User: What surface does this minibinder cover on preprotein translocase subunit SecA from Fulvivirga?

Target, possibly a single domain: MFGLFKSKPPKAKIDYLVYRTEVAKYKMMVDDIRQKFSSTKDVVVVCFFKDTYEQLLKLFEVSQVNKGDHDTKFTLFMYEEGEWKAFDGDYEMILADVHPLASVMQDILGYYSGKSSLTCYMSLDNAFFSLFGGERLISLLDSLGIGEYESISHAMVDKSIDQAQKKIEAKVEFPKPANSIDEWMKLNVKE

Starting binder: MKFYKDLKDGELTQEDFEDFILYYHYKKTGDLEEVERYRKSESFRKLVREFAEFFVKFINYFR

Backbone model:
């Protein structure tokens, strides 16, 4: 490992955990969040899209019914409602979506009070990647031996996403709202 | 011998793709000597090129 990814510590930024599929993303994100329930820190989860918010509501409601006595220091927000800005101090924030606009990602990063990178969960099986040949990427990932539920987390990928978001931002002047990243790309970005 | 070419400031470089591929090769094999052998192989050079081609296209999709 020494020398393979040696780089200077970054300033606070978005660390993407990228999964091959949306199913894998939800499974692993929910598992990760559940592991945090034993922590004394508040867990704040922010969704950029309503479809993500509603899916997480379902998944956490099922979990809470089955546990009965777990800590309820978990809060789920929609980004557009802005209520997530009220949290300060010592909490852990998780982004359950990626937004295609760099400015949106930078806005939430600007309010994040943590000292480390902000984790963002995403998958490859959506319009953000598939418009650019996502099937080839899956084949390339297979050659690396990456498992179905294994996250891809690397500075090269973070840099690629950031640069793509900046290019989309430069082309989209008055973005139309959407309930999912697929709908957002369809309404705002031409193939 | 290693060499590395920084293509542009603030953009993806060949080292970015090399680091990515070698990182996951190490995660799979757990063997640093194997990683060093792989680094010298044609298979590695080919895969670096393929990932670079994909991600450059991904980033530059919009004209």
């Amino acid at each position: 490992m020494f020398g393979l990814f040696k780089s200077k510590p970054p300033k606070a930024k978005i660390d993407y955990l990228v999964y091959r599929t949306e199913v894998a993303k939800y499974k692993m994100m929910v598992d990760d969040i559940r592991q945090k329930f034993s922590s004394t820190k508040d867990v704040v989860v922010v969704c950029f899209f309503k479809d993500t918010y509603e899916q997480l509501l379902k998944l956490f409601e099922v979990s809470q019914v089955n546990k009965g006595d777990h800590d309820t220091k978990f809060t789920l927000f929609m980004y557009e409602e802005g209520e997530w800005k009220a949290f300060d101090g010592d909490y852990e924030m998780i982004l359950a979506d990626v937004h295609p606009l760099a400015s949106v990602m930078q806005d939430i990063l600007g309010y994040y009070s943590g000292k480390s990178s902000l984790t963002c969960y995403m998958s490859l099986d959506n319009a953000f990647f598939s418009l650019f040949g996502g099937e080839r990427l899956i084949s390339l990932l297979d050659s690396l031996g990456i498992g179905e539920y294994e996250s891809i987390s690397h500075a090269m990928v973070d840099k690629s996403i950031d640069q793509a978001q900046k290019k989309i931002e430069a082309k989209v002047e008055f973005p139309k709202p959407a309930n999912s990243i697929d709908e957002w790309m369809k309404l705002n970005v031409k193939e | 011998m290693k060499f590395y070419k920084d293509l542009k400031d603030g953009e993806l470089t060949q080292e970015d793709f090399e680091d990515f591929i070698l990182y996951y090769h190490y995660k799979k094999t757990g063997d640093l000597e194997e990683v060093e052998r792989y680094r010298k192989s044609e298979s590695f050079r080919k895969l670096v090129r393929e990932f670079a081609e994909f991600f450059v296209k991904f980033i530059n999709y919009f004209r």

Model: Mainly a helical, largely hydrophobic face running from target F128 to K171. Binder helix 2 lies against target L144, H154 and M156, while helix 4 covers target F132, L137, S160 and A164. All structures and binding effects here are computed predictions, not measurements.

User: Would the binder lose grip with G to L at position 10?

Model: No, its predicted grip stays about the same. This helix 1 glycine grazes target K159 and Q163, and leucine only brushes Q163 and K167. The starting design stays.

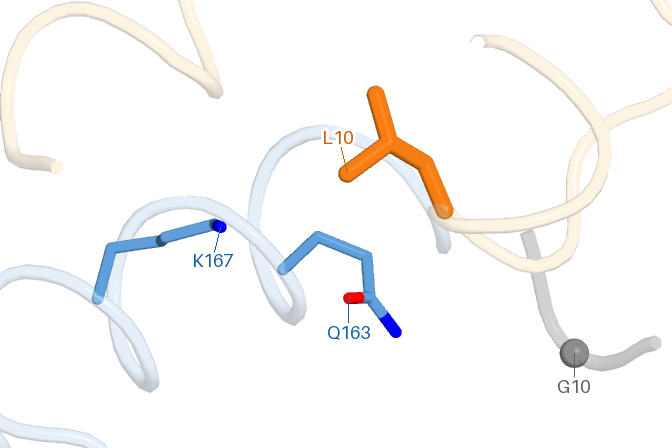
G to L at position 10, old binder overlaid on the new pose, with the old residue gray, the new orange, and target Q163 and K167 blue. These views use one predicted model apiece and draw its polar contacts as dashes; the discussion ignores those that don't recur across predictions.

User: How would you classify Y to M at position 23 for affinity?

Model: Neutral, as predicted. Both side chains rest against target H154 from helix 2, so the ring seems dispensable. The substitution is not kept.

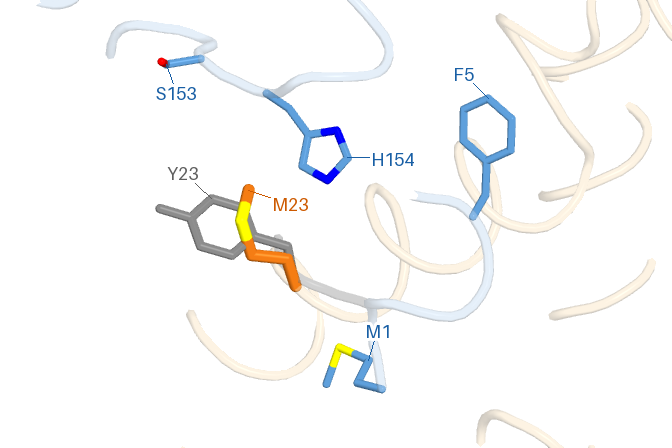
Y to M at position 23, with target S153 and H154.

User: Does combining Y to V at position 26, L to V at 32, L to I at 47 and F to H at 55 help or hurt?

Model: Neither, by prediction. In helix 4, H55 trades packing against target L137 and M156 for hydrogen bonds to S160 and Q163. Binder V26 loses target L4, while positions 32 and 47 contribute little contact either way. Gains and losses may cancel, and nothing carries forward.

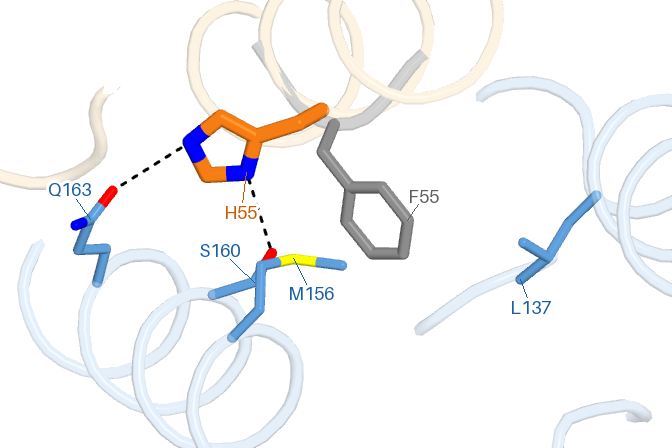
F to H at position 55, with target L137, M156, S160 and Q163.

User: How does a variant fare with D to L at position 9, D to E at 16, I to V at 21 and F to W at 58?

Model: It is predicted to fare better, becoming the best design so far. In helix 4, W58 keeps the contacts with target F128, F129 and F132, reaches I161, and hydrogen-bonds to the F128 backbone, which phenylalanine's ring cannot do. Binder E16 retains the salt bridge to target K159 and adds packing, V21 eases off target L144, and position 9 still has no steady contact. Tryptophan plausibly contributes, but its effect is not isolated.

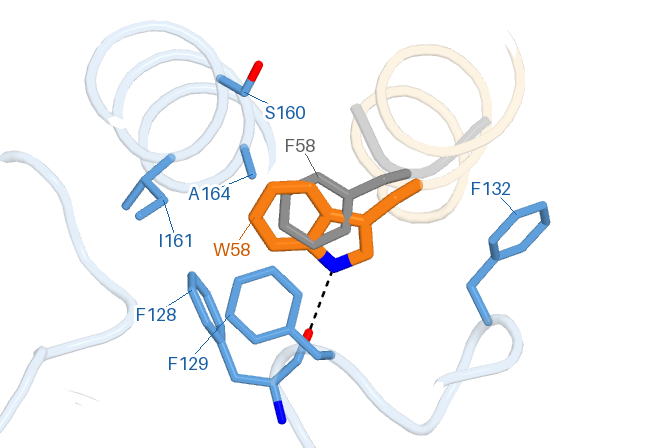
F to W at position 58, with target F128, F129, F132 and I161.

User: Would that design lose grip with F to S at position 20?

Model: Yes, its predicted grip loosens greatly. From helix 2, F20 nestles among target L144, I152, H154, M156 and V157. The variant has no reliable placement, but small, polar serine presumably leaves that hydrophobic patch unfilled. F20 stays.

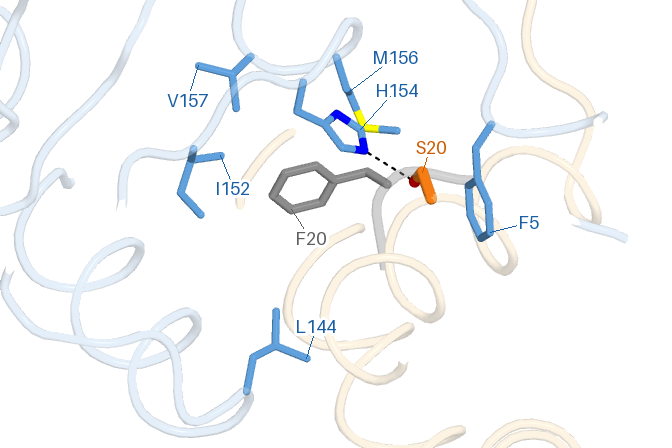
F to S at position 20, with target L144, I152, H154, M156 and V157.

User: Classify Y to Q at position 24 together with E to F at 50, F to Y at 62 and R to V at 63.

Model: Strongly affinity-reducing in the prediction, so it is dropped. Beforehand, binder Y24 touches target L144, I146 and I152 and hydrogen-bonds to the S153 backbone. Binder E50 meets target L140, F62 meets target I168, M185 and V189, and the R63 backbone bonds to target K171. The variant cannot be placed with confidence, and no single substitution can be blamed.

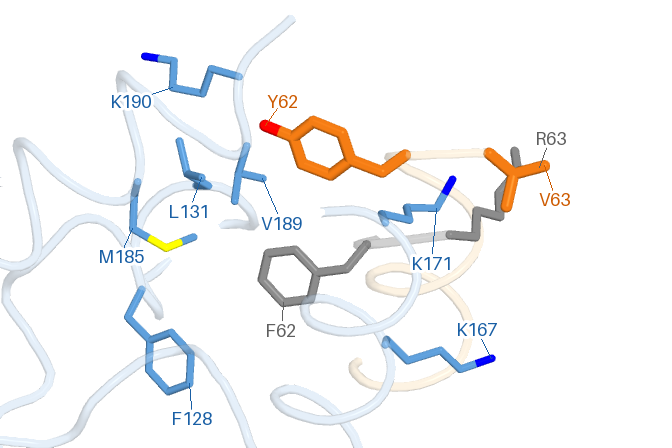
F to Y at position 62 and R to V at 63, overlaid on the earlier pose, with target K171, M185 and V189.

User: Does F to L at position 20 help or hurt?

Model: It hurts predicted binding badly. Leucine keeps target H154 and M156 but loses L144, I152 and V157. Hydrophobicity alone seems insufficient: together with serine, this suggests the site needs a broad ring. F20 stays.

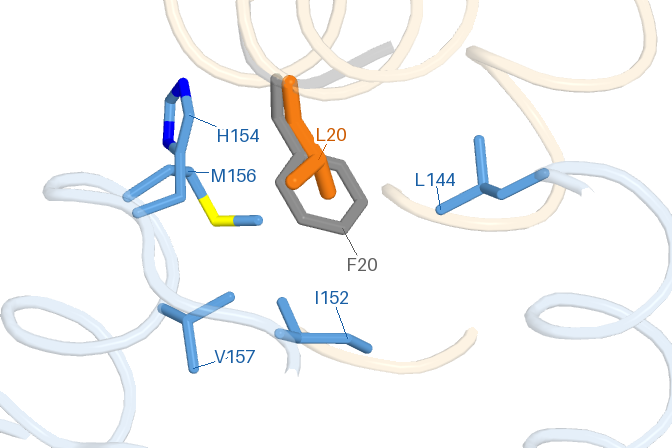
F to L at position 20, with target L144, I152, H154, M156 and V157.

User: How does E to Q at position 16 fare against the best design so far?

Model: About equally, as modelled. Glutamine keeps this helix 2 position against target M156 but gives up the K159 salt bridge, suggesting that the charge is not essential. E16 stays.

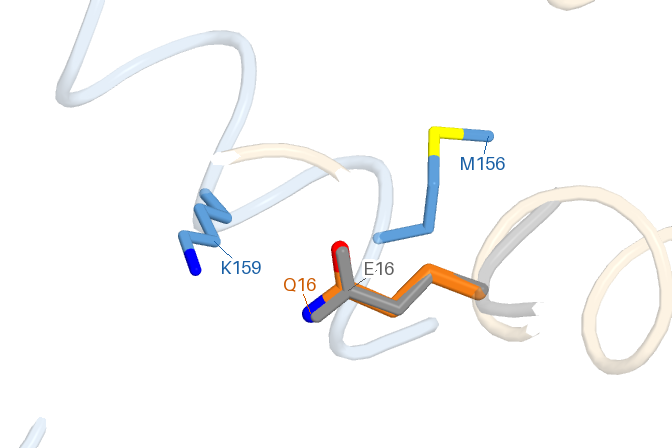
E to Q at position 16, with target M156 and K159.

User: Would the current design lose grip with G to L at position 10?

Model: No, its predicted grip tightens, making this the best design so far. Glycine has no steady contact here, whereas the L10 backbone hydrogen-bonds to target Q163. Target R136 also gains packing from binder F54 and loses its salt bridge with binder E53. Since this substitution is neutral in the starting design, its benefit apparently depends on the substitutions adopted since, perhaps through backbone positioning.

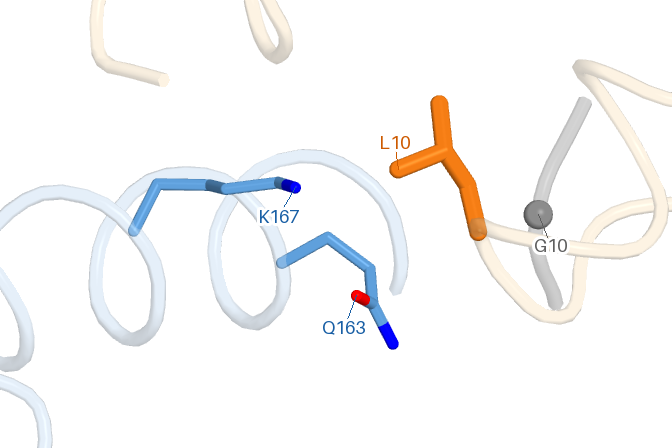
G to L at position 10, with target Q163 and K167.

User: Classify F to Y at position 54.

Model: Neutral for predicted affinity. Both rings reach from helix 4 to target F132, R136 and L137. Tyrosine adds target L140 and a hydrogen bond to the F132 backbone, perhaps only repaying the cost of taking its hydroxyl out of water. F54 stays.

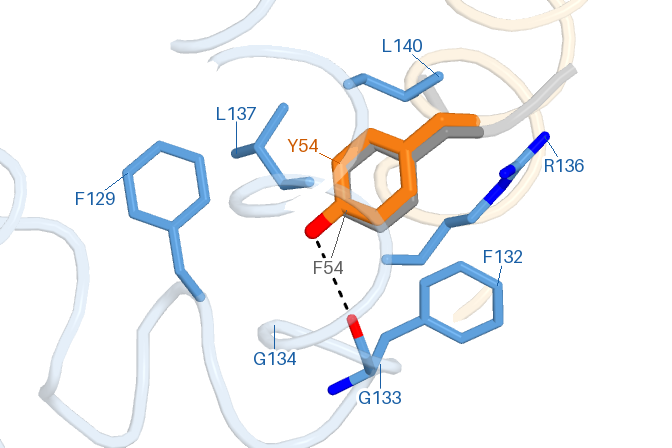
F to Y at position 54, with target F132, R136, L137 and L140.

User: Does K to R at position 28 help or hurt?

Model: Neither, by prediction. This helix 2 lysine skims target L144 and G145. Arginine keeps the charge and settles against G145, apparently too modest a contact to matter. K28 stays.

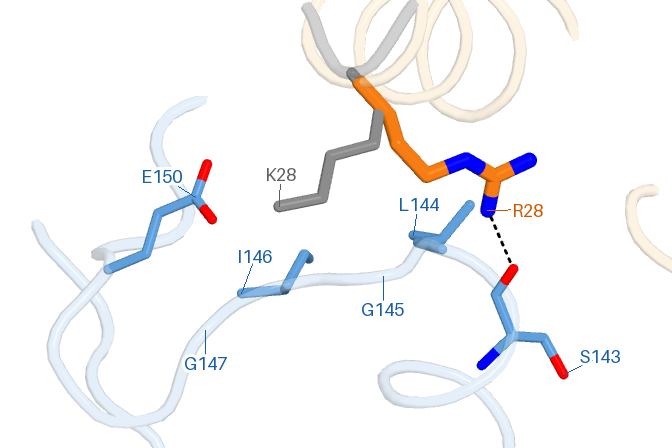
K to R at position 28, with target L144 and G145.

User: How does a variant fare with E to N at position 11, F to Y at 55, W to Y at 58 and F to L at 62?

Model: It is predicted to fare far worse and is dropped. Binder Y58 holds only target F132 and A164, while L62 gains target L131 but loses I168, M185 and V189. Binder Y55 exchanges target L137 and M156 for a hydrogen bond to the S160 backbone, and loop residue N11 preserves its backbone bond to target K159. Thinner packing along helix 4 is a likely shared cause.

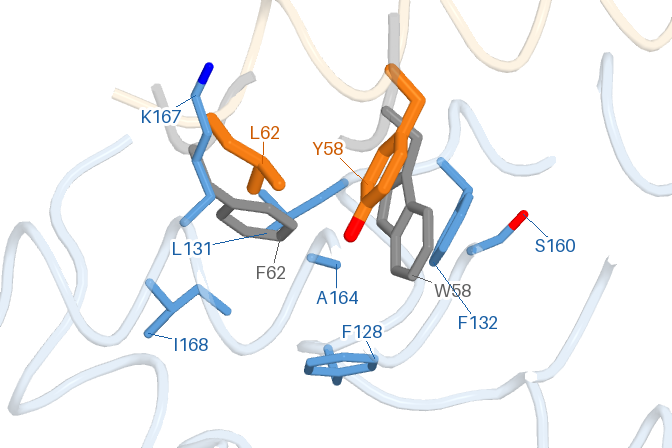
W to Y at position 58 and F to L at 62, with target F128, F132, A164 and I168.

User: Would the binder lose grip with F to W at position 55?

Model: Yes, its predicted grip loosens sharply. Tryptophan keeps target M156 and S160 and swaps L137 for V157, which hardly explains so large a drop. Since smaller histidine is tolerated in one combination, the double ring may be too bulky. F55 stays.

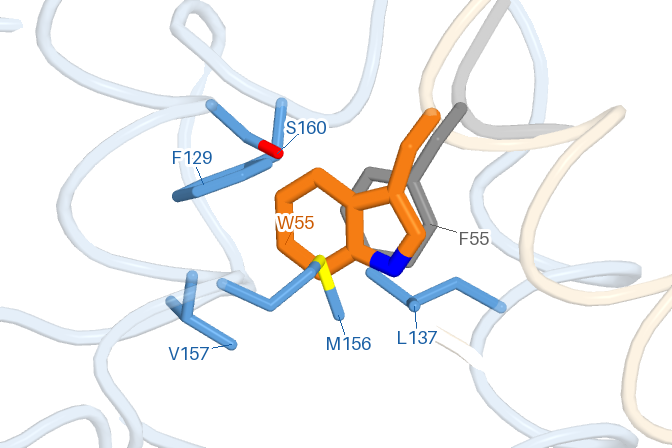
F to W at position 55, with target L137, M156, V157 and S160.

User: Classify L to I at position 12 together with E to A at 16, F to L at 20 and I to R at 59.

Model: Strongly affinity-reducing, as predicted, and not kept. The binder shifts: positions 12 and 16 lose target K159, L20 loses target M156 and V157, and R59 keeps target Q163 but loses S160, A164 and K167. Leucine at 20 is damaging alone, so it may account for much of this.

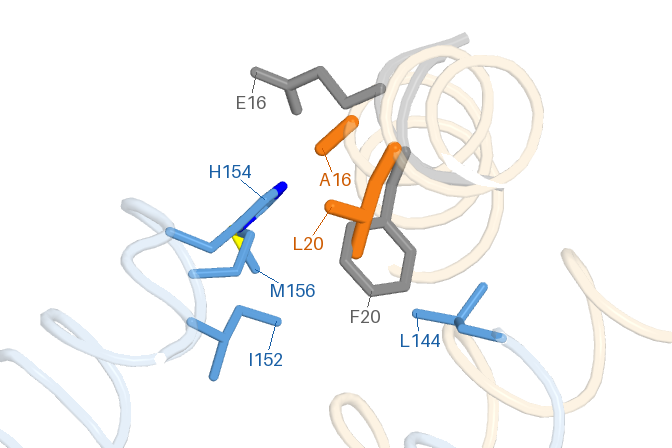
F to L at position 20 and E to A at 16, old binder overlaid on the new pose, with target L144, I152, H154 and M156.

User: Does combining L to S at position 10, L to W at 12, F to G at 55 and F to H at 62 help or hurt?

Model: It hurts predicted binding severely and is dropped. No trustworthy pose emerges, so the new contacts are unknown. Beforehand, binder L10 and L12 meet target Q163 and K159. Glycine removes the ring facing target L137 and M156 and may destabilize helix 4, while histidine is more polar than the ring beside target I168 and V189. Any of these substitutions could contribute.

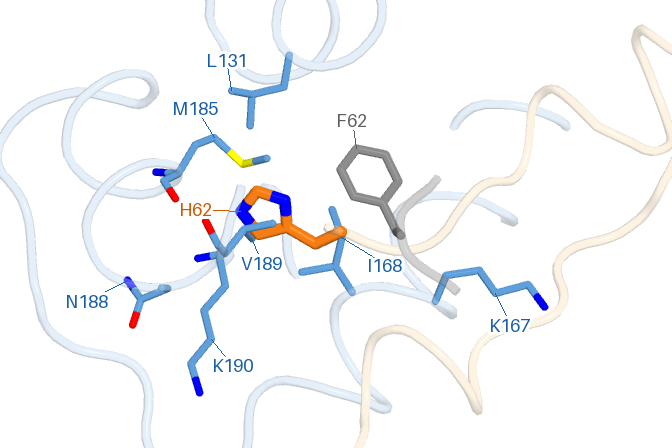
F to H at position 62, overlaid on the earlier pose, with target I168, M185 and V189.

User: Which design is best overall, and what does this target want?

Model: The best design is: MKFYKDLKLLELTQEEFEDFVLYYHYKKTGDLEEVERYRKSESFRKLVREFAEFFVKWINYFR

It carries D to L at position 9, G to L at 10, D to E at 16, I to V at 21 and F to W at 58. Its predicted binding is far better than the starting design's, with a confidently modelled interface.

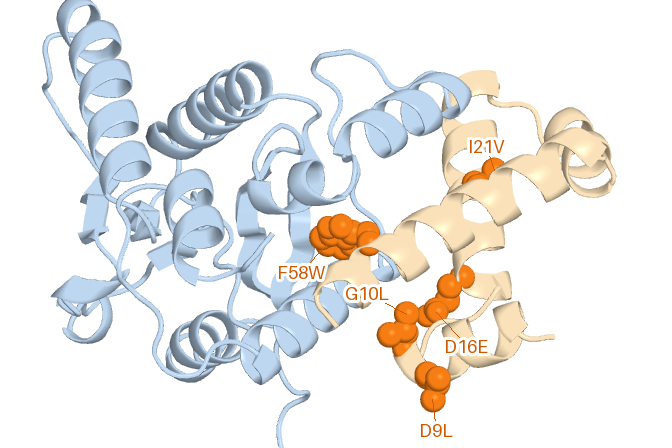
The final complex, with the target pale blue, the binder pale orange and the substituted side chains as orange spheres.

The predictions favor well-fitted aromatic side chains on binder helices 2 and 4. The clearest cases are F20, spanning target L144, I152 and V157, and F55, against target L137 and M156. Binder W58 among the target's phenylalanines, aromatic Y24 and F62, and hydrophobic I59 also appear to carry the interface, though that evidence comes from combined substitutions. Leucine at 10 is favored alongside the other retained substitutions.

They disfavor serine or leucine at 20, tryptophan at 55, and replacing several interface rings at once. Binder positions 16, 23, 28 and 54 each tolerate the alternative discussed, and an extra contact alone does not guarantee better predicted binding.